Engineer: The target is QslA, a LasR-specific antiactivator protein from Gammaproteobacteria; the chain here may be only one domain of it. The binder is a 94-residue minibinder.

Target sequence: MTLRNGVPSMTKDEKEKTHVDAIIERYKDLMVEIPPADRQPGLSLLWPVPAQPAIDKGVRQAENWLADQIEGQLWTAFAFGRDSLPTPMQKTAFEVAFLTRLQQRLVAARRSG

Starting binder sequence: HLTPKQKKDLDDLKALLKKPKKYQKLQKRNFRKLAKIEDENPGISPEEGMAILAAQNGGAFMSPSDLEKVPEDEEEEENNFSEEELEDFLRSIR

A model of the two together, with the target as the first chain:
């Protein structure tokens, strides 16, 4: 909702967001979901093949590294988790999910300061 | 200790972490393309729309390298992290 005085209630950006939300609902069965974390919004991704298990693995691997339950460096957790998946589309889903979860935690850390 | 591949993976991961909204921008761009595809092909099924979108993207759909082709929006650069902020964050969480 726009809070500016005297401005129409729906800007170009708000109209475009409403249109995108309609497409998201129409394509919901062709999407994978990265859950929200740390009060940062989740992300729904258009994906041409079923990849939710790879998404979930990416989120889980990032959280396990953050919780110090995976020994070693961040890149090790990223690369080994990605390389455990059989197809390029699943590897990419893992990568995006892993990075998105880290970014959610990064943004949350900045806002808490 | 790091192989060339491992170092490249680390560098790529750091670069992407500095720009937390790039995936959101790429996905928003894909939804805009899909809306246009539906306008140009009334009644198209979601599966058909996805196939057309994938073909337009050259087969790649959501890879980290696709983020290099997403236009930068200067208003959103305030959410980017400096190298120091990223390194401080990575150290503080482990």
């Amino acid at each position: 909702m726009t809070l500016r005085n005297g401005v129409p209630s729906m800007t170009k950006d708000e109209k475009e967001k409403t249109h995108v939300d309609a497409i998201i609902e129409r394509y919901k069965d062709l999407m994978v979901e990265i859950p929200p974390a740390d009060r940062q919004p989740g992300l729904s991704l258009l994906w041409p093949v079923p990849a939710q298990p790879a998404i979930d693995k990416g989120v889980r691997q990032a959280e396990n590294w953050l919780a110090d339950q995976i020994e070693g460096q961040l890149w090790t957790a990223f690369a080994f988790g990605r390389d455990s998946l059989p197809t390029p589309m699943q590897k990419t889903a893992f990568e995006v999910a892993f990075l998105t979860r880290l970014q959610q935690r990064l943004v949350a850390a900045r806002r808490s300061g | 200790h790091l192989t060339p591949k491992q170092k490249k993976d680390l560098d790529d991961l750091k670069a992407l972490l500095k720009k937390p909204k790039k995936y959101q921008k790429l996905q928003k761009r894909n939804f805009r393309k899909l809306a246009k595809i539906e306008d140009e092909n009334p009644g198209i099924s979601p599966e058909e729309g996805m196939a057309i979108l994938a073909a337009q993207n050259g087969g790649a759909f959501m890879s980290p390298s696709d983020l290099e082709k997403v236009p930068e929006d200067e208003e959103e650069e305030e959410n980017n992290f400096s190298e120091e902020e990223l390194e401080d964050f990575l150290r503080s969480i482990r």

How does the starting design sit?

Analyst: Its long first helix does most of the work. The binder's L13, L16 and L17 lie against the target's L74, L99, L102 and L106. Further along, F31 and L34 meet a nonpolar patch including the target's I23 and L46, while R32 pairs with the target's E16. The binder's M50 and F61 cover the loop around W47 and P48. Near the other end, F81 and F89 rest on L106, and R94 forms a salt bridge with D68. All structures and outcomes here are computed with a model that scores the interface; none is a measurement, so real binding remains unknown.

Engineer: The first trial combines mutations E38D and Q56M. E38 makes a salt bridge with the target's R26 and both packs against and hydrogen-bonds to Y27. Q56 has no steady target contact. What happens?

Analyst: The pair scores above the starting design, so both mutations carry forward. D38 keeps every one of those contacts, and M56 still touches nothing on the target. Binder Y23 gains a hydrogen bond to E95, but the contacts don't show which mutation matters, or why.

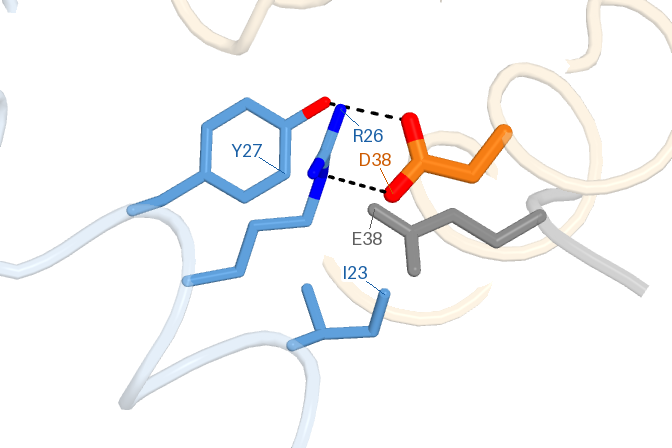
E38D in the binder, old side chain gray and new one orange, beside the target's I23, R26 and Y27 in blue. Each close-up shows one of several predicted models, with close polar atoms joined by dashes; the text goes by what most predictions agree on, which may be fewer bonds.

Engineer: Now L16F, F31W, D39N and P46I, made together. L16 lies against the target's L74, W75, F78 and L99; F31 against V20, I23, M31 and L46; P46 against R26 and Y27. D39 only grazes H19.

Analyst: This trial falls far below the working design, which stays unchanged. F16 keeps only L99, and W31 trades V20 for I24. I46 adds L30, while N39 is much like its predecessor. Larger aromatic rings may fit poorly at 16 or 31, but the four mutations can't be separated.

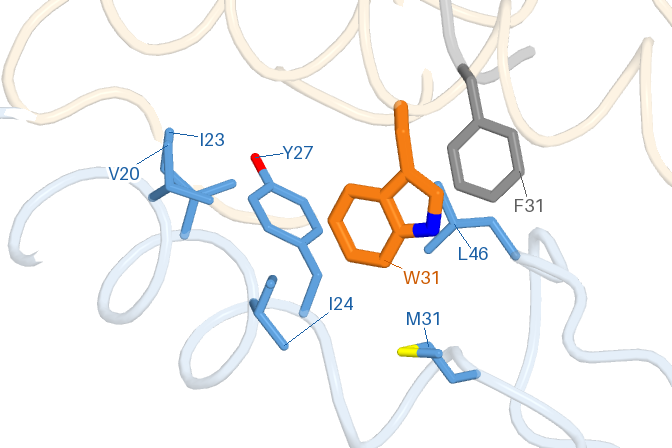
F31W in the binder, with the target's V20, I23, I24, Y27, M31 and L46.

Engineer: The next trial makes L13A, L17A, L34F and M50A. L13 touches the target's L74, L17 touches L106, and L34 touches Y27 and L46. M50 reaches Y27, L30, L46 and P48.

Analyst: The calculation strongly disfavors it, and the working design stands. The model can't settle on a reliable placement for this variant, so its new contacts can't be read. Three of the mutations shrink nonpolar side chains to alanine, which probably strips away buried surface; the share due to L34F is unclear.

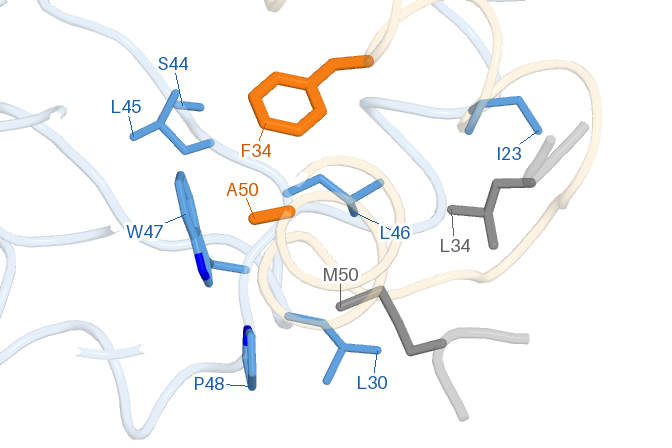
M50A and L34F laid onto the earlier design's pose, near the target's I23, L30, S44, L45, L46, W47 and P48.

Engineer: A60E comes alone. A60 sits in a loop without steady target contact. Does adding a negative charge there matter?

Analyst: Hardly: the score is about level, and the mutation isn't kept. E60 also finds no steady partner on the target, which fits the flat result. Binder Y23 picks up contact with T92, without visible benefit.

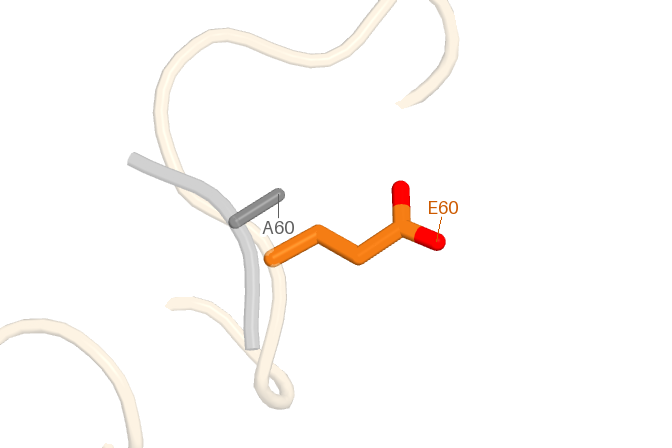
A60E in the binder, with no target residue close enough to be drawn.

Engineer: P20L is also a single mutation. P20 is in the first helix, against the target's L99 and Q103.

Analyst: It outperforms the working design in silico and is carried forward. L20 touches the same two residues, so the contact list alone doesn't explain the gain. Leucine's larger nonpolar side chain may simply cover that surface better.

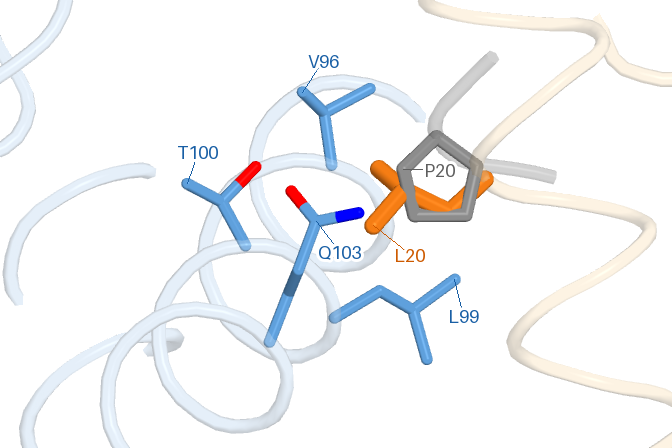
P20L in the binder, with the target's V96, L99, T100 and Q103.

Engineer: Next, D39E, F61L, M62I and P64E together. D39 has no steady contact now. F61 covers the target's L46, P48 and M89; M62 packs against W47, with its backbone hydrogen-bonded to T92. P64 just brushes T92.

Analyst: The set is favored by the calculation, and all four mutations join the working design. L61 now rests on W47 and P48, I62 packs on W47 and T92, and E64 still just brushes T92. E39 remains without a steady contact. Nearby, binder Y23 and Q27 gain contact with W47. The smaller nonpolar side chain at 61 may let the loop settle closer, but the credit belongs to the group.

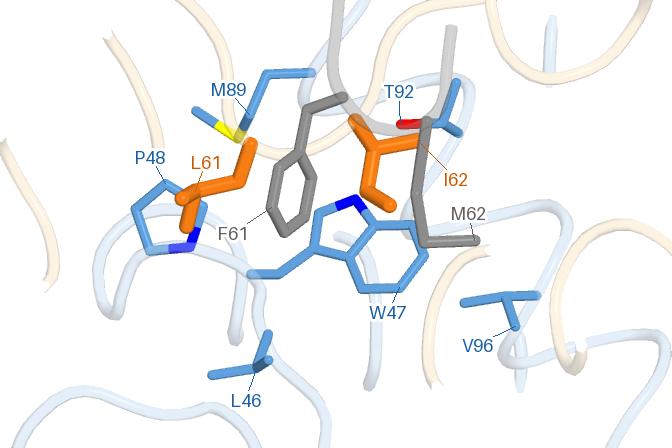
F61L and M62I in the binder, around the target's L46, W47, P48, M89, T92 and V96.

Engineer: What about Q27K, E47I, F81L and F89Y? Q27 packs on the target's L45, L46 and W47 and hydrogen-bonds to the backbone of L46. E47 packs on L30. F81 covers Q103, L106, V107 and R110, and F89 covers L66, R105, L106 and A109.

Analyst: Far worse, by the predictions; nothing is kept. K27 retains only L45 and loses the hydrogen bond. L81 keeps L106 and R110, Y89 gives up R105, and I47 scarcely meets L30. Lost contact at several places at once could explain the drop, without identifying one culprit.

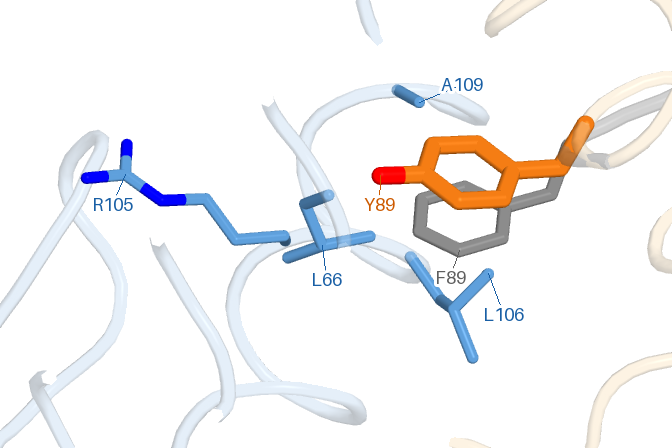
F89Y in the binder, with the target's L66, R105, L106 and A109.

Engineer: R32Y and L34V change neighboring parts of the first helix. R32 makes a salt bridge with the target's E16, while L34 packs on I23, Y27 and L46.

Analyst: The double mutant scores below the working design and is dropped. Y32 has no steady target contact, and V34 loses I23. Tyrosine lacks the positive charge that pairs with E16, and valine is smaller than leucine; either change could contribute.

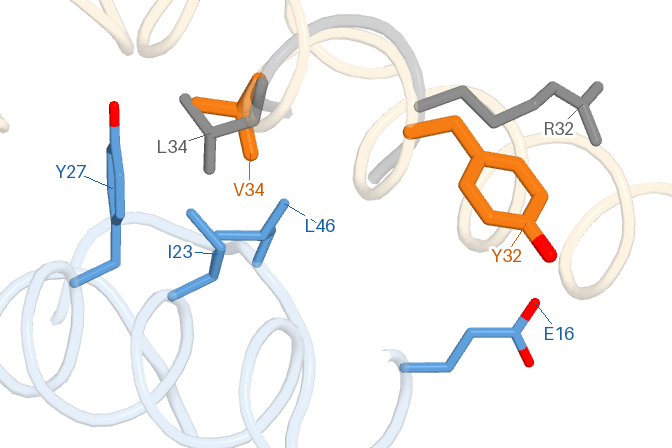
L34V and R32Y in the binder, with the target's E16, I23, Y27 and L46.

Engineer: Consider M50S with L61R. M50 packs on the target's Y27, L30 and L46; L61 packs on W47 and P48.

Analyst: That trial underperforms by a wide margin in silico, and the working design is unchanged. S50 makes only fleeting contact with Y27 and L30, and R61 turns to P88 instead. A short polar side chain and a charged one probably replace nonpolar cover poorly here, though their effects remain joined.

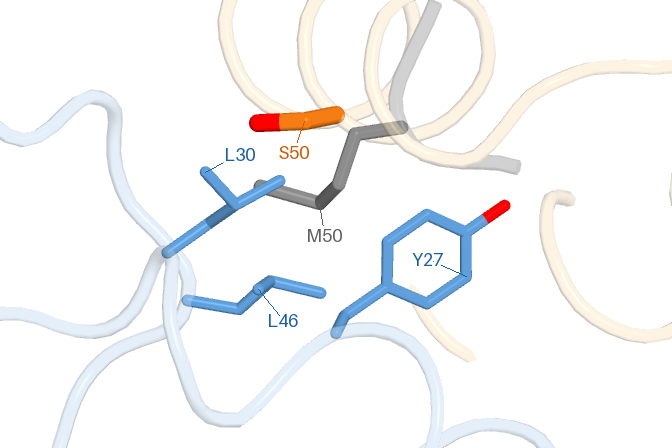
M50S in the binder, with the target's Y27, L30 and L46.

Engineer: The following trial has K5Q, Q24T, G49F and F81E. K5 packs on the target's G72 and hydrogen-bonds to its backbone, and Q24 hydrogen-bonds to Q103. G49 comes near Y27, while F81 covers Q103, L106, V107 and R110.

Analyst: It ranks below the working design, so all four are left out. The predicted pose shifts. Q5 keeps its hydrogen bond, T24 loses Q103, and F49 gains I23, Y27 and M31. E81 has no steady contact: a charged side chain is a likely mismatch for the nonpolar surface F81 covers. The shift makes any single cause uncertain.

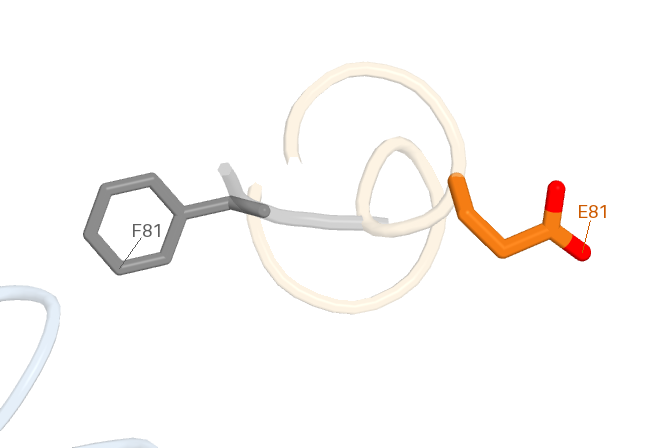
F81E, with the old binder laid onto the new pose and no target residue close enough to be drawn.

Engineer: L13M stands alone. L13 packs on the target's L74. Can methionine do the same job?

Analyst: The prediction says about equally well, so L13 stays in the working design. M13 keeps L74 and adds L102 and L106. Both side chains are nonpolar and similar in size, which may be why the exchange is neutral; the extra contacts bring no clear gain.

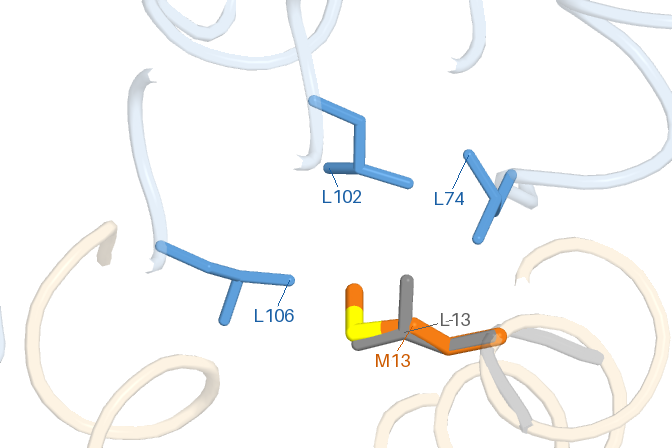
L13M in the binder, with the target's L74, L102 and L106.

Engineer: F31M, D38E, L61F and N79F are next, two of them restoring starting residues. F31 fills the patch of V20, I23, I24, M31 and L46 on the target. D38 holds R26 and Y27, L61 packs on W47 and P48, and N79 packs on Q103.

Analyst: The calculation disfavors the combination, and none is adopted. M31 keeps only I23 and L46. E38 preserves the contacts of D38, F61 adds L46 and M89, and F79 leaves Q103. Losing the aromatic ring at 31 may weaken that patch, but this trial can't isolate it.

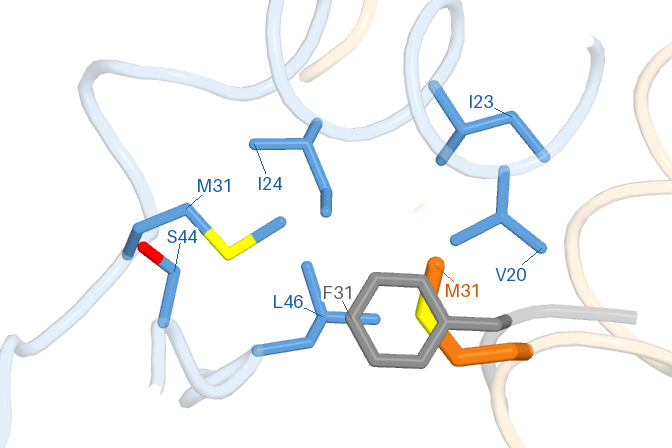
F31M in the binder, with the target's V20, I23, I24, M31, S44 and L46.

Engineer: Now K8R, D9F, L16F and G49S. K8 packs on the target's Q73. D9 packs on W65 and L74 and hydrogen-bonds to the backbone of L74. L16 touches L74, F78 and L99, and G49 lies near Y27.

Analyst: A large predicted loss; the working design holds. F16 actually touches more of the target, adding W75, F98 and L102, and S49 gains a hydrogen bond to Y27. Against that, F9 loses the hydrogen bond to L74's backbone and R8 loses Q73. Swapping a charged side chain for a nonpolar one at 9 may cost more than the added contacts return.

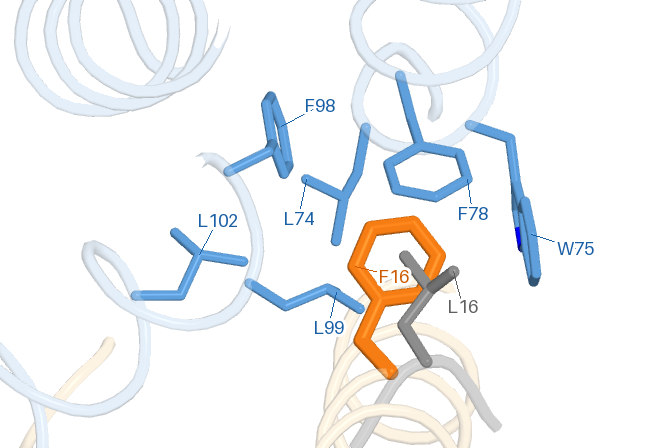
L16F in the binder, with the target's L74, W75, F78, F98, L99 and L102.

Engineer: Q27W, R32H, P46W and L86M go in together. Q27 packs on the target's L45, L46 and W47, with a hydrogen bond to L46's backbone. R32 pairs with E16, P46 packs on R26 and Y27, and L86 packs on L106.

Analyst: The result is far below the working design, and nothing carries over. W27 shifts to L43 and L45, losing the hydrogen bond, and H32 has no steady partner. W46 swaps R26 for L30, and M86 has only faint contact with L106. Tryptophan may be too bulky at 27, though the other changes cloud that reading.

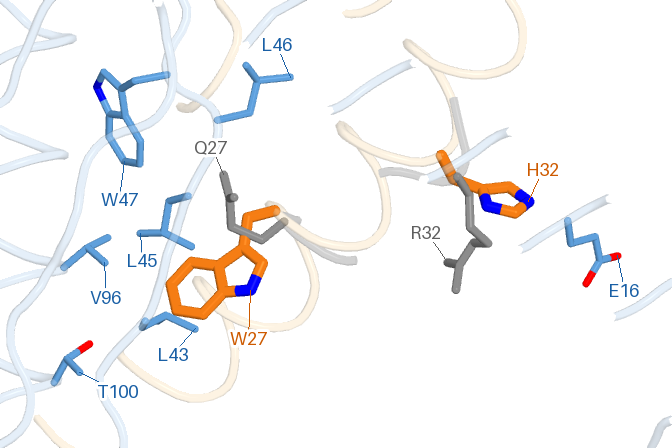
Q27W and R32H in the binder, with the target's E16, L43, L45, L46, W47, V96 and T100.

Engineer: How do L20N, R32K, I62P and K69D fare? L20 packs on the target's L99, T100 and Q103, R32 pairs with E16, and I62 packs on W47 and T92. K69 has no steady contact.

Analyst: They score lower together, so the working design keeps its residues. N20 still packs on L99 and hydrogen-bonds to T100 and Q103. K32 preserves the salt bridge, P62 keeps both neighbors, and D69 remains contact-free. The polar side chain at 20 may give up useful nonpolar cover, but the contacts don't settle the cause.

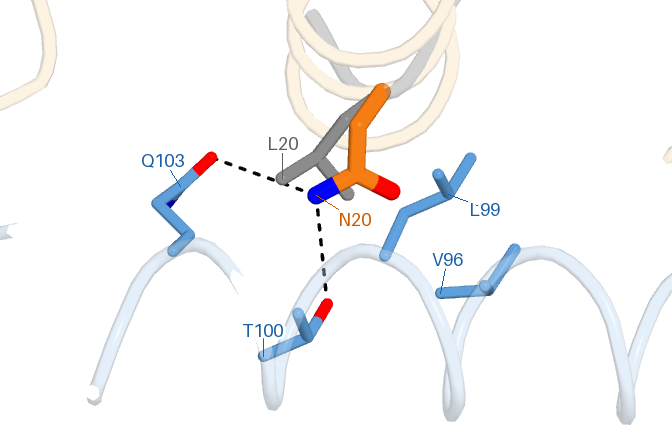
L20N in the binder, with the target's V96, L99, T100 and Q103.

Engineer: Another set is K19L, L20Q, Q27H and I62M. K19 makes a salt bridge with the target's E95 but also sits near the like-charged R82. L20 packs on L99, T100 and Q103, Q27 on L45, L46 and W47 with its hydrogen bond, and I62 on W47 and T92.

Analyst: This one also underperforms the working design in silico and is set aside. L19 packs on F78 and L99 but can't pair with E95. Q20 hydrogen-bonds to T100 and Q103, H27 keeps only L45, and M62 loses T92. The lost charge pair and the reduced contact at 27 are plausible costs, not separable ones.

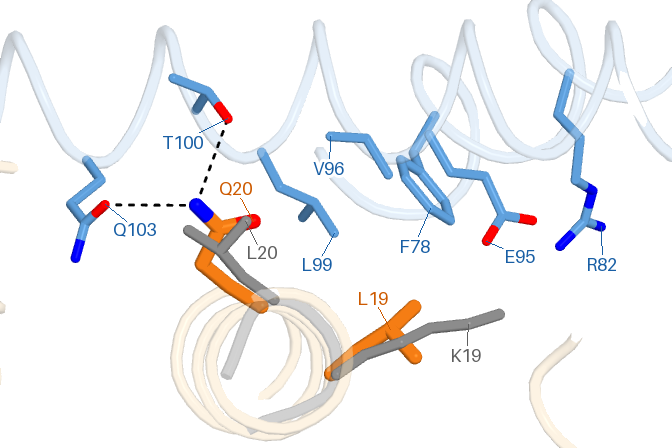
L20Q and K19L in the binder, with the target's F78, R82, E95, V96, L99, T100 and Q103.

Engineer: N79Y and R94N form a pair. N79 packs on the target's Q103. R94 packs on W65, hydrogen-bonds to its backbone and makes a salt bridge with D68.

Analyst: The score barely moves, and the working design remains as it is. Y79 keeps Q103 and adds V107, while N94 has no steady contact. Either R94's contacts contribute little to the prediction, or the larger aromatic side chain at 79 offsets their loss.

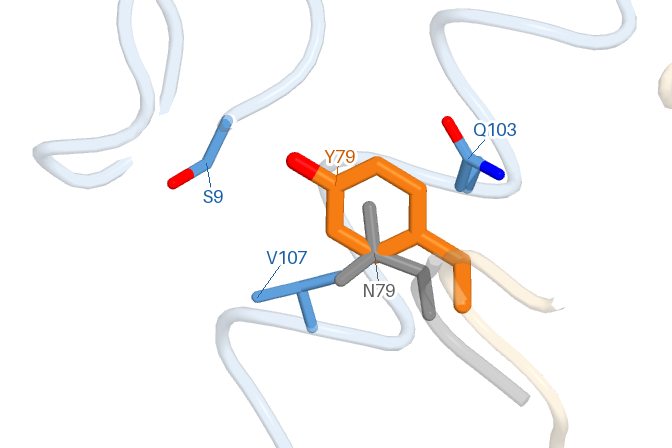
N79Y in the binder, with the target's S9, Q103 and V107.

Engineer: Then D12I, L61H, F81L and L90Q. D12 packs on the target's W75 and L61 on W47 and P48. F81 covers Q103, L106, V107 and R110; L90 only skims W65.

Analyst: Strongly disfavored, with no mutation retained. I12 adds L74, but H61 moves to T92, and L81 and Q90 have no steady contact. Losing nonpolar cover at both 61 and 81 is a likely contributor, though the trial doesn't divide the blame.

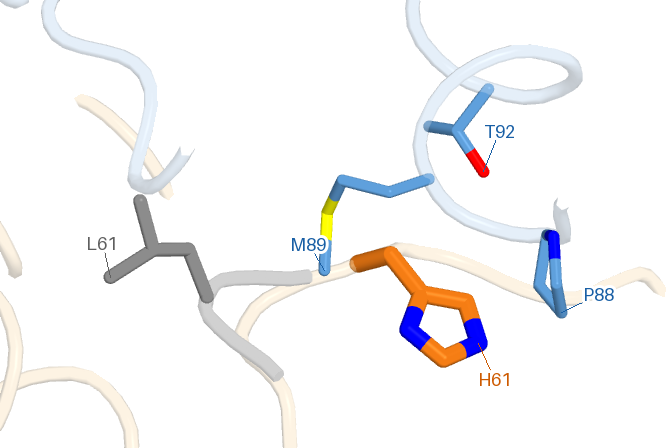
L61H, with the old binder laid onto the new pose, near the target's P88, M89 and T92.

Engineer: Finally, D38N alone. D38 packs on the target's R26 and Y27, with a salt bridge to R26 and a hydrogen bond to Y27. Is the charge essential?

Analyst: Not according to the prediction, which is about level; D38 is retained. N38 loses the salt bridge but hydrogen-bonds to both R26 and Y27 and packs on I23. Those polar contacts may compensate for the missing charge.

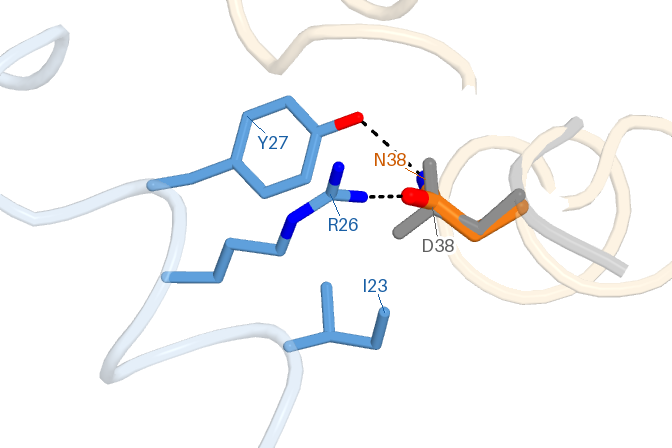
D38N in the binder, with the target's I23, R26 and Y27.

Engineer: So which design finishes best?

Analyst: The working design carrying E38D, Q56M, P20L, D39E, F61L, M62I and P64E. It scores far above the start, with a confidently predicted interface.

Final binder sequence: HLTPKQKKDLDDLKALLKKLKKYQKLQKRNFRKLAKIDEENPGISPEEGMAILAAMNGGALISESDLEKVPEDEEEEENNFSEEELEDFLRSIR

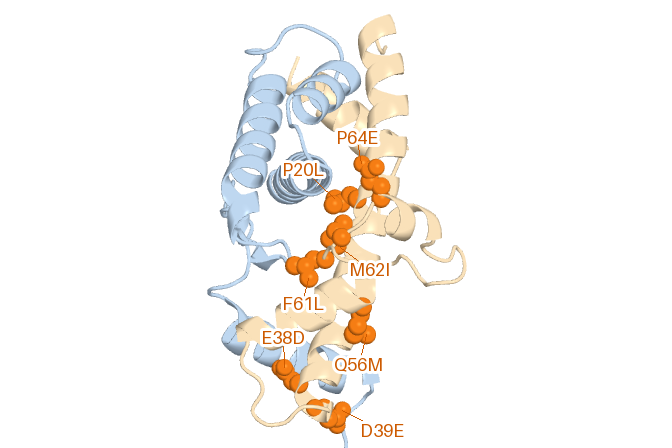
The whole final complex, target pale blue and binder pale orange, with side chains that differ from the start as orange spheres.

Engineer: What does this target want from a binder?

Analyst: The predictions favor a nonpolar stripe along the first helix. Leucine at 20 has the clearest support, since P20L gains alone; asparagine and glutamine there appear only in losing groups. Position 13 accepts leucine or methionine, and leucine at 16 and 34 remains the safer choice.

Engineer: And around the target's L46 and W47?

Analyst: Keep F31, Q27 and M50. Every replacement tried at these positions sits in a losing group, so the advice is sound but the individual effects are unproven. At 61, a nonpolar side chain is favored over arginine or histidine; leucine arrives with a gain, though not alone. F81 and F89 look worth keeping over the target's L106.

Engineer: Where does polarity belong?

Analyst: At 38, facing R26 and Y27, where aspartate and asparagine score alike. R32 suits E16, but lysine's losing trial keeps that salt bridge, so charge alone doesn't guarantee a good score. D9 and K19 also merit caution. Avoid trimming the nonpolar core to alanine or placing charge in it, and don't assume that more contacts mean better predicted binding: L16F gains them within a trial that loses badly.